# Side-chain requirements for a minibinder against a single-stranded DNA-binding protein

The surface covered by the binder lay on a single-stranded DNA-binding protein from Candidatus Cloacimonadota. It was made up of several β-strands and adjoining loops, where nonpolar side chains sat among charged ones. All structures and outcomes described here were computed, and none rests on a binding measurement.

Target sequence, possibly one domain of the protein: MSLRTPSINHVCIAGNIVRDAVVNHVGNNNVAVTTITVAHNQRYRGKDEKWQETVAFIDVEVWGALAERAEDFYKKGVPVIVEGNLKSNSWKDKEGKSHSKLLVRADRVHVLSYPEKKEEEKE

Starting minibinder, 92 residues: GDEKLEKINDNMWSFQYGGVEFAFFLVSKNKLALFVALKGDHESMQFDLRKDQDEVIEEILESVEEVVKDYGDEEAILAKVKEKAREILDAQ

Predicted starting complex, target first:
Amino acid sequence: MSLRTPSINHVCIAGNIVRDAVVNHVGNNNVAVTTITVAHNQRYRGKDEKWQETVAFIDVEVWGALAERAEDFYKKGVPVIVEGNLKSNSWKDKEGKSHSKLLVRADRVHVLSYPEKKEEEKE
Amino acid sequence: GDEKLEKINDNMWSFQYGGVEFAFFLVSKNKLALFVALKGDHESMQFDLRKDQDEVIEEILESVEEVVKDYGDEEAILAKVKEKAREILDAQ
């Protein structure tokens, strides 16, 4: 009897959307898909033991009804929490060389602020 | 428009020029990040603001040049990046 490797793959990150999402529809069923990039701020302790900050830019692939929300909600600057799993995309270039890239496949995208559909002007 | 620096929030600005999209992100008082997107791909880089402003701007330009090399009007693109980076850094 042997143990199987656990099938665990979960990511939860917070950050701000870097640019407005562009939605495409693909396949016979016209399924929505978009990629958003999330800027995730990180802190770490530097060599001098002082706290430093950096940012990670993380690509997030979004499908279906969740992707269809992009036009109204996935705008640059918007703060989000993304839940999903790591995914590897692979392709070959024109010269046959293989490439791969890690990204997050989103299960959920939580928008942390209401869309500011309009600010009331008070004058 | 697309050539004007748009302030997205207190820490983020963006502009587009020559088919290239740029986003500046003030990560902290001492660190600026730049996101550069073109042709369906993107790159990012970060800069230490404790350095002299002119040095920071030159580092920004060198980094962007590597991304936009052989794409469009490189000289014009770099001139726009210099202008916008100076605008952001002058305001800090």

The binder met this surface with five strands. Target Lys76 faced the first two, Arg19 and Phe57 lay near the middle ones, and the stretch from Glu53 to Val55 ran past the third, fourth and fifth. Each trial made one or two swaps in the parent, meaning the best design up to that point, and was compared with it.

## The Glu53 strand and the periphery

The first trial changed binder Lys31 to Leu. The lysine, on the fourth strand, had rested against target Glu53 and hydrogen-bonded to its backbone. In silico, affinity declined sharply relative to the parent. Leucine only grazed Glu53 and Thr54. Its side chain cannot donate a hydrogen bond and offers no positive charge to an acidic neighbour, which probably explained the loss.

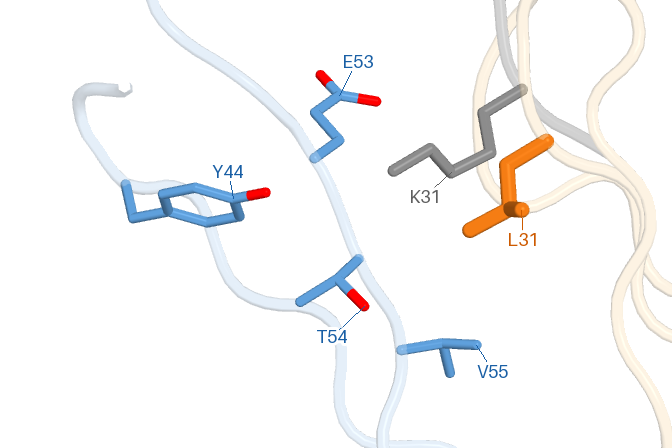
Lys31 to Leu near target Tyr44, Glu53, Thr54 and Val55, with the old side chain gray, the new one orange and target residues blue. Dashes in these pictures mark polar contacts in a single prediction; the discussion ignores those that don't recur across predictions.

The next trial combined binder Asp52 to Pro, in a loop, with Lys84 to Tyr, in the second helix. Neither original residue had touched the target consistently. Predicted binding was favoured, and this variant became the parent. The new residues also stayed clear of the target, while binder Phe35 lost its contact with target Arg19. The contacts did not explain the gain, and neither swap could be credited alone.

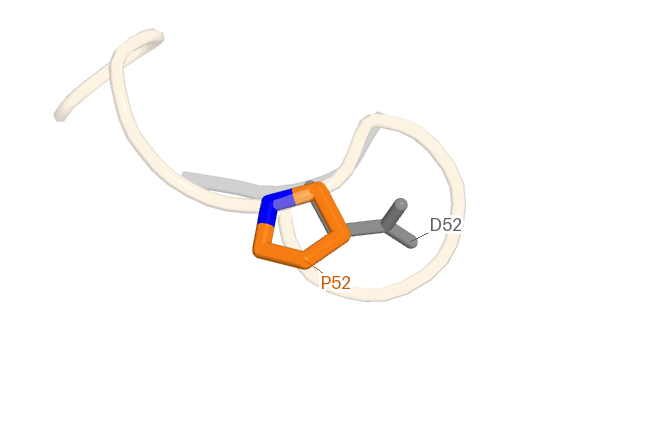
Asp52 to Pro, with no target residue close enough to be drawn.

Binder Ile8 to Gln was then paired with Val27 to Tyr. Ile8 had leaned on target Lys76, and Val27, on the third strand, on Glu53, Thr54 and Val55. The predicted outcome was a large loss of affinity. Both replacements kept those partners and binder Phe35 regained Arg19, but binder Ser14 lost its hydrogen bond to Lys76 and Lys31 no longer nestled against Glu53. The polar glutamine or the bulky tyrosine may have unsettled its neighbours.

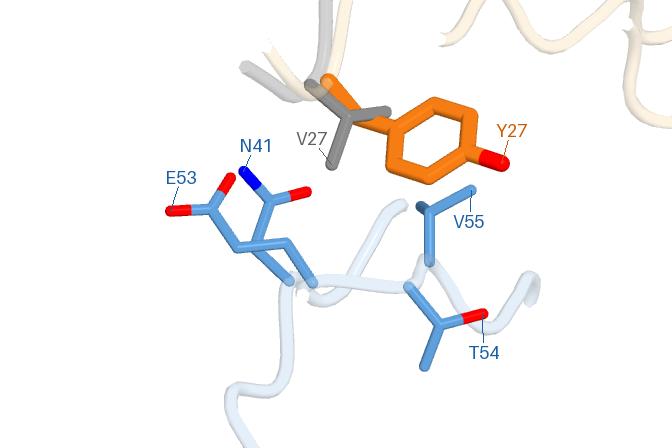
Val27 to Tyr beside target Asn41, Glu53, Thr54 and Val55.

Binder Glu3 to Asp shortened a loop residue that had no lasting contact with the target. Predicted affinity stayed about the same, and the parent was kept. Aspartate made no steady contact either, as might be expected of a charge-conserving swap outside the interface.

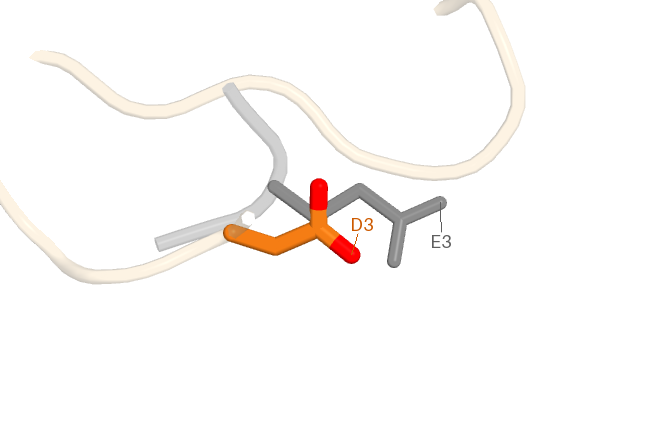
Glu3 to Asp, with no target residue near enough to appear.

Binder Ser28 to Ala removed a hydroxyl from a third-strand residue lying against target Glu53. The swap reduced modelled binding. Alanine still touched Glu53, so the contacts left the decline unexplained, although a hydroxyl may simply suit an acidic neighbour better than a bare methyl group does.

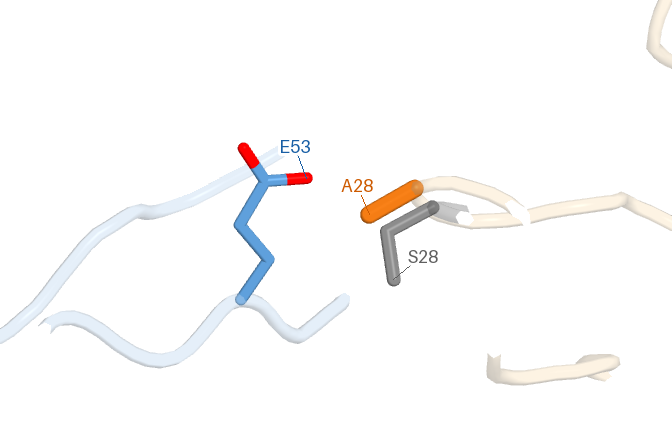
Ser28 to Ala next to target Glu53.

## Around Val18, Phe57 and Val55

Binder Met12 to Leu altered a second-strand residue that had reached target Val18 and Gly77. Binding, as predicted, was greatly reduced. Leucine barely brushed Ile17 and Gly77. Binder Phe25 also gave up Val18 and Phe57 for Asn41, and Phe35 picked up Arg19. The shorter, branched side chain apparently fitted this spot poorly and disturbed the packing nearby.

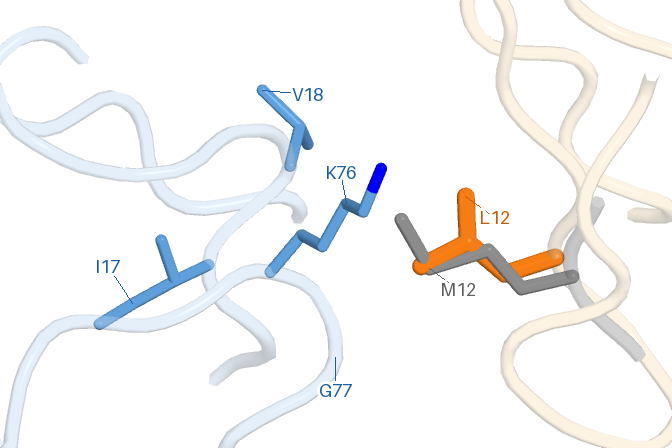
Met12 to Leu among target Ile17, Val18, Lys76 and Gly77.

The following trial joined binder Phe35 to Ile with Gln46 to Arg. Phe35, on the fourth strand, had covered target Val18, Thr37 and Phe57. Gln46, on the fifth, had hydrogen-bonded to Thr54 and the backbone of Val55, and also lay against Val55. Computed affinity fell far below the parent's. The variant could not be placed reliably on the target, so no new contacts could be read. Losing the glutamine's hydrogen bonds was one plausible cause, but the swaps were not separated.

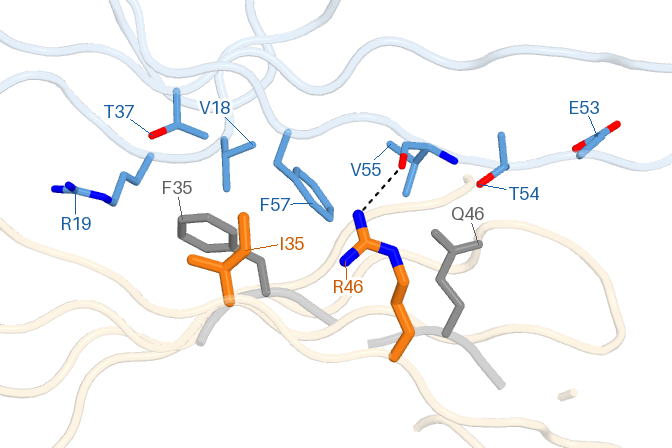
Phe35 to Ile and Gln46 to Arg, with target Val18, Arg19, Thr37, Glu53, Thr54, Val55 and Phe57.

Binder Val27 to Leu lengthened the side chain facing target Glu53, Thr54 and Val55. The predicted interaction was essentially unaffected, and the parent stood. Leucine kept the same partners. Binder Gln46 settled against Thr54, while Lys31 lost its packing with Glu53. The site seemed to have room for a somewhat larger aliphatic group without rewarding it.

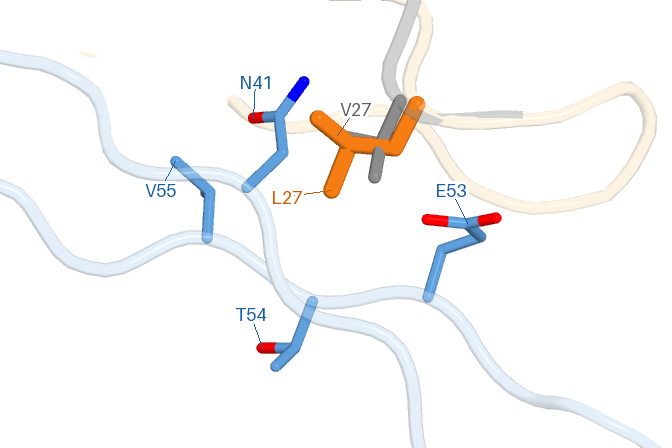
Val27 to Leu beside target Asn41, Glu53, Thr54 and Val55.

Binder Glu6 to Gln was tried together with Met12 to Phe. Glu6, on the first strand, had formed a salt bridge with target Lys76, and Met12 had contacted Val18 and Gly77. The prediction was for little change in affinity, and neither swap was retained. Glutamine scarcely reached Lys76, whereas phenylalanine kept Val18 and Gly77 and added Lys76. Either both swaps were harmless, or the ring's broader contact offset the missing salt bridge.

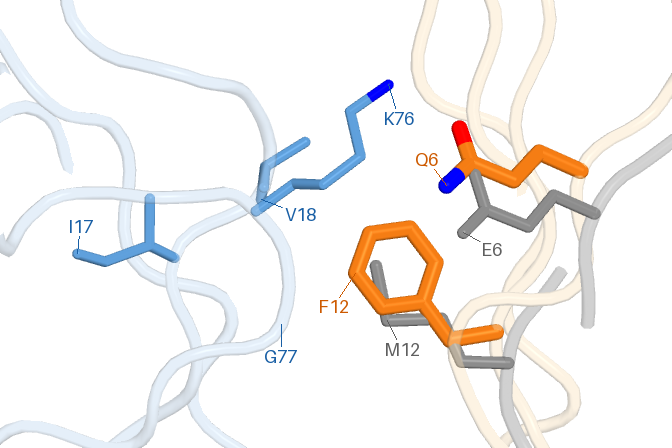
Met12 to Phe and Glu6 to Gln, with target Ile17, Val18, Lys76 and Gly77.

Binder Phe25 to Ile replaced a third-strand ring that had spanned target Val18, Ala39 and Phe57. Predicted affinity held roughly level, leaving the parent in place. Isoleucine retained only Phe57, which suggested that a nonpolar group against that ring could suffice.

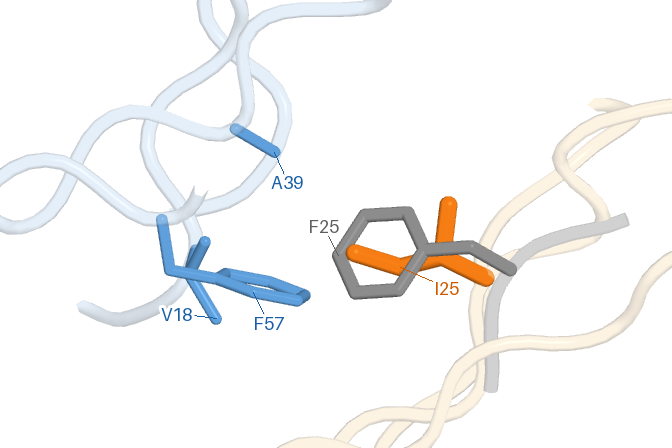
Phe25 to Ile facing target Val18, Ala39 and Phe57.

## Arg19 and the nonpolar patch beside it

Binder Glu21 to Gln was combined with Gln46 to Pro. Glu21, on the third strand, had made a salt bridge with target Arg19, and Gln46 had hydrogen-bonded to Thr54 and Val55. The pair cut modelled binding severely. No dependable arrangement of the complex emerged. Neutralising the glutamate removes a charge pair, while proline lacks glutamine's amide and tends to distort a strand, so either could have been responsible.

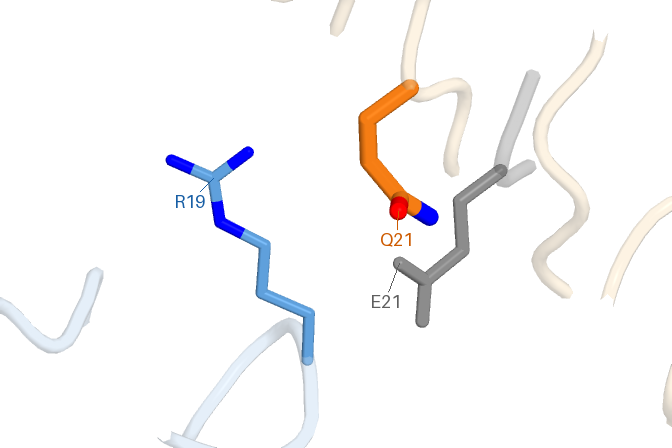
Glu21 to Gln near target Arg19.

Another trial paired binder Phe35 to His with Gln46 to Leu, again altering the ring over target Val18, Thr37 and Phe57 and the amide bonded to Thr54 and Val55. Predicted binding was much weaker. The binder's position was once more uncertain. Leucine's side chain cannot form hydrogen bonds, and every variant so far lacking Gln46 had fared badly, though each had carried a second swap.

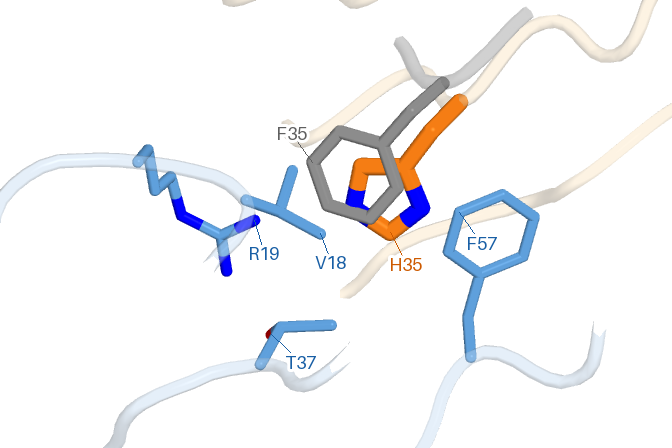
Phe35 to His, with target Val18, Arg19, Thr37 and Phe57.

Binder Phe25 to Asp put an acid in place of the ring contacting target Val18, Ala39 and Phe57. In silico, affinity dropped steeply. Aspartate made only glancing contact with Ala39, Asn41 and Val55. Binder Ile8 took over Gly77 from Met12, and Phe35 gained Arg19. Since isoleucine had been tolerated, the likely problem was a short, charged group on a nonpolar patch, where shedding water is costly.

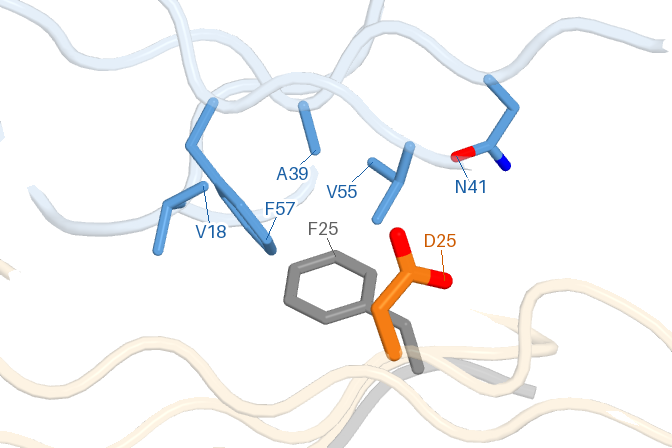
Phe25 to Asp among target Val18, Ala39, Asn41, Val55 and Phe57.

Binder Met12 to Tyr came with Ser28 to His. Met12 had lain against target Val18 and Gly77, and Ser28 against Glu53. The modelled interaction was strongly disfavoured. Tyrosine hydrogen-bonded to the Val18 backbone and touched Lys76 and Gly77. Histidine kept Glu53, but neighbouring binder Val27 lost Glu53 and Thr54. The histidine may have crowded that strand, although a penalty from the tyrosine could not be excluded.

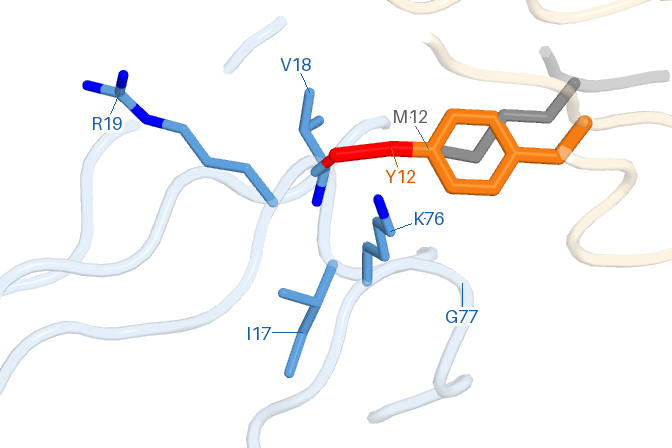
Met12 to Tyr, with target Ile17, Val18, Arg19, Lys76 and Gly77.

Binder Phe35 to Asn exchanged the ring over target Val18, Thr37 and Phe57 for a small amide. The predicted outcome was a gain of affinity, and the variant became the parent. Asparagine let go of Thr37, kept Val18 and Phe57, and hydrogen-bonded to Arg19, which binder Ala37 now also touched. An amide can accept a hydrogen bond from arginine, and probably suited this border between nonpolar and charged surface. The ring was thus dispensable, which cast further suspicion on the Gln46 swaps that had accompanied Ile35 and His35, without clearing those two.

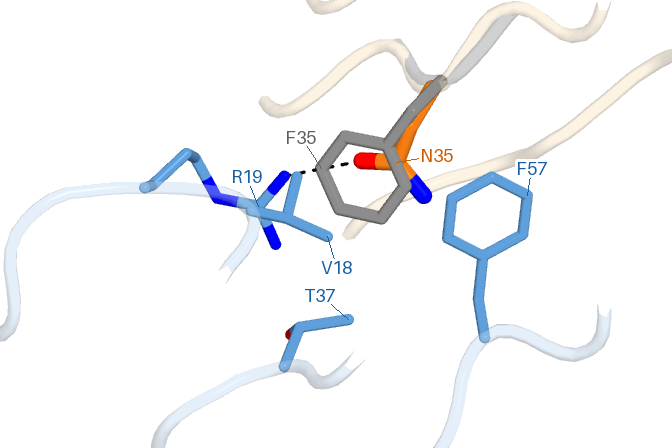
Phe35 to Asn, with target Val18, Arg19, Thr37 and Phe57.

Binder Phe25 to Asp was repeated in the new parent, where the ring still bridged target Val18, Ala39 and Phe57. Predicted affinity went down by a wide margin. This time no trustworthy placement was found, consistent with the patch being a poor home for a carboxylate in either background.

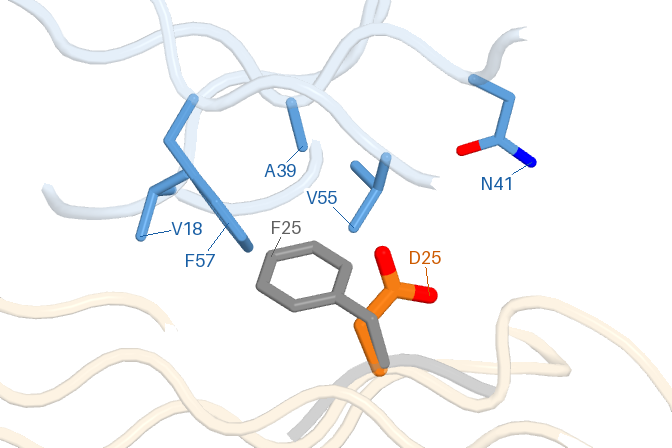
Phe25 to Asp, laid onto the earlier design's pose, with target Val18, Ala39, Asn41, Val55 and Phe57.

Binder Ala37 to Phe enlarged a fourth-strand residue that had sat against target Arg19. The swap lowered computed binding and was discarded. The ring reached target Val18, Arg19 and Thr37, but binder Asn35 lost its hydrogen bond to Arg19. The added bulk probably displaced a polar interaction worth more than the new packing.

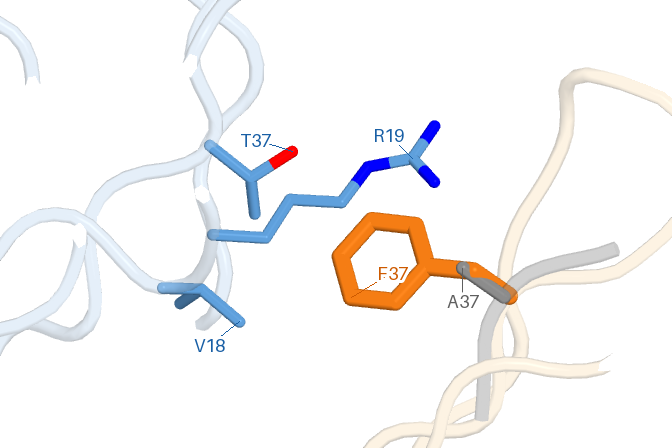
Ala37 to Phe against target Val18, Arg19 and Thr37.

## The interface as a whole

The best design carried Asp52 to Pro, Lys84 to Tyr and Phe35 to Asn. It was predicted to bind far better than the starting design, with a confidently modelled interface.

Final sequence: GDEKLEKINDNMWSFQYGGVEFAFFLVSKNKLALNVALKGDHESMQFDLRKPQDEVIEEILESVEEVVKDYGDEEAILAKVKEYAREILDAQ

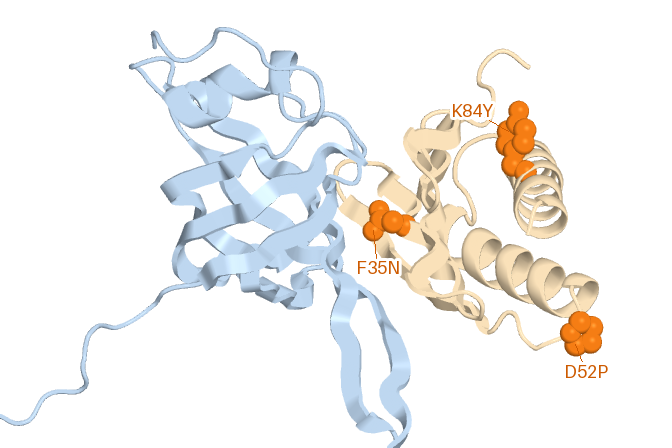
The whole final complex, with the target pale blue, the binder pale orange and side chains that differ from the start as orange spheres.

The predictions favoured a nonpolar centre bordered by hydrogen bonds. Over target Phe57, binder position 25 needed a hydrophobic side chain, with Phe or Ile accepted and Asp heavily penalised. Near target Val18 and Gly77, position 12 suited Met, and Phe in the one pairing tried, but not Leu. At target Arg19, the preferred combination was Asn35 with a small Ala37, where a bulky ring was best avoided.

Along target Glu53 to Val55, the predictions favoured binder Lys31 over Leu, Ser28 over Ala, and Val or Leu at position 27. They also supported keeping the hydrogen-bonding amide of Gln46, although that evidence came only from paired swaps, as did the cautions against Gln8, Gln21, Tyr12, Tyr27 and His28. Binder Ser14 bonded to target Lys76 and His42 to Asp59 in the best design, but neither was varied. Overall, the predictions favoured side chains matched to the local polarity and small enough to leave neighbouring hydrogen bonds intact.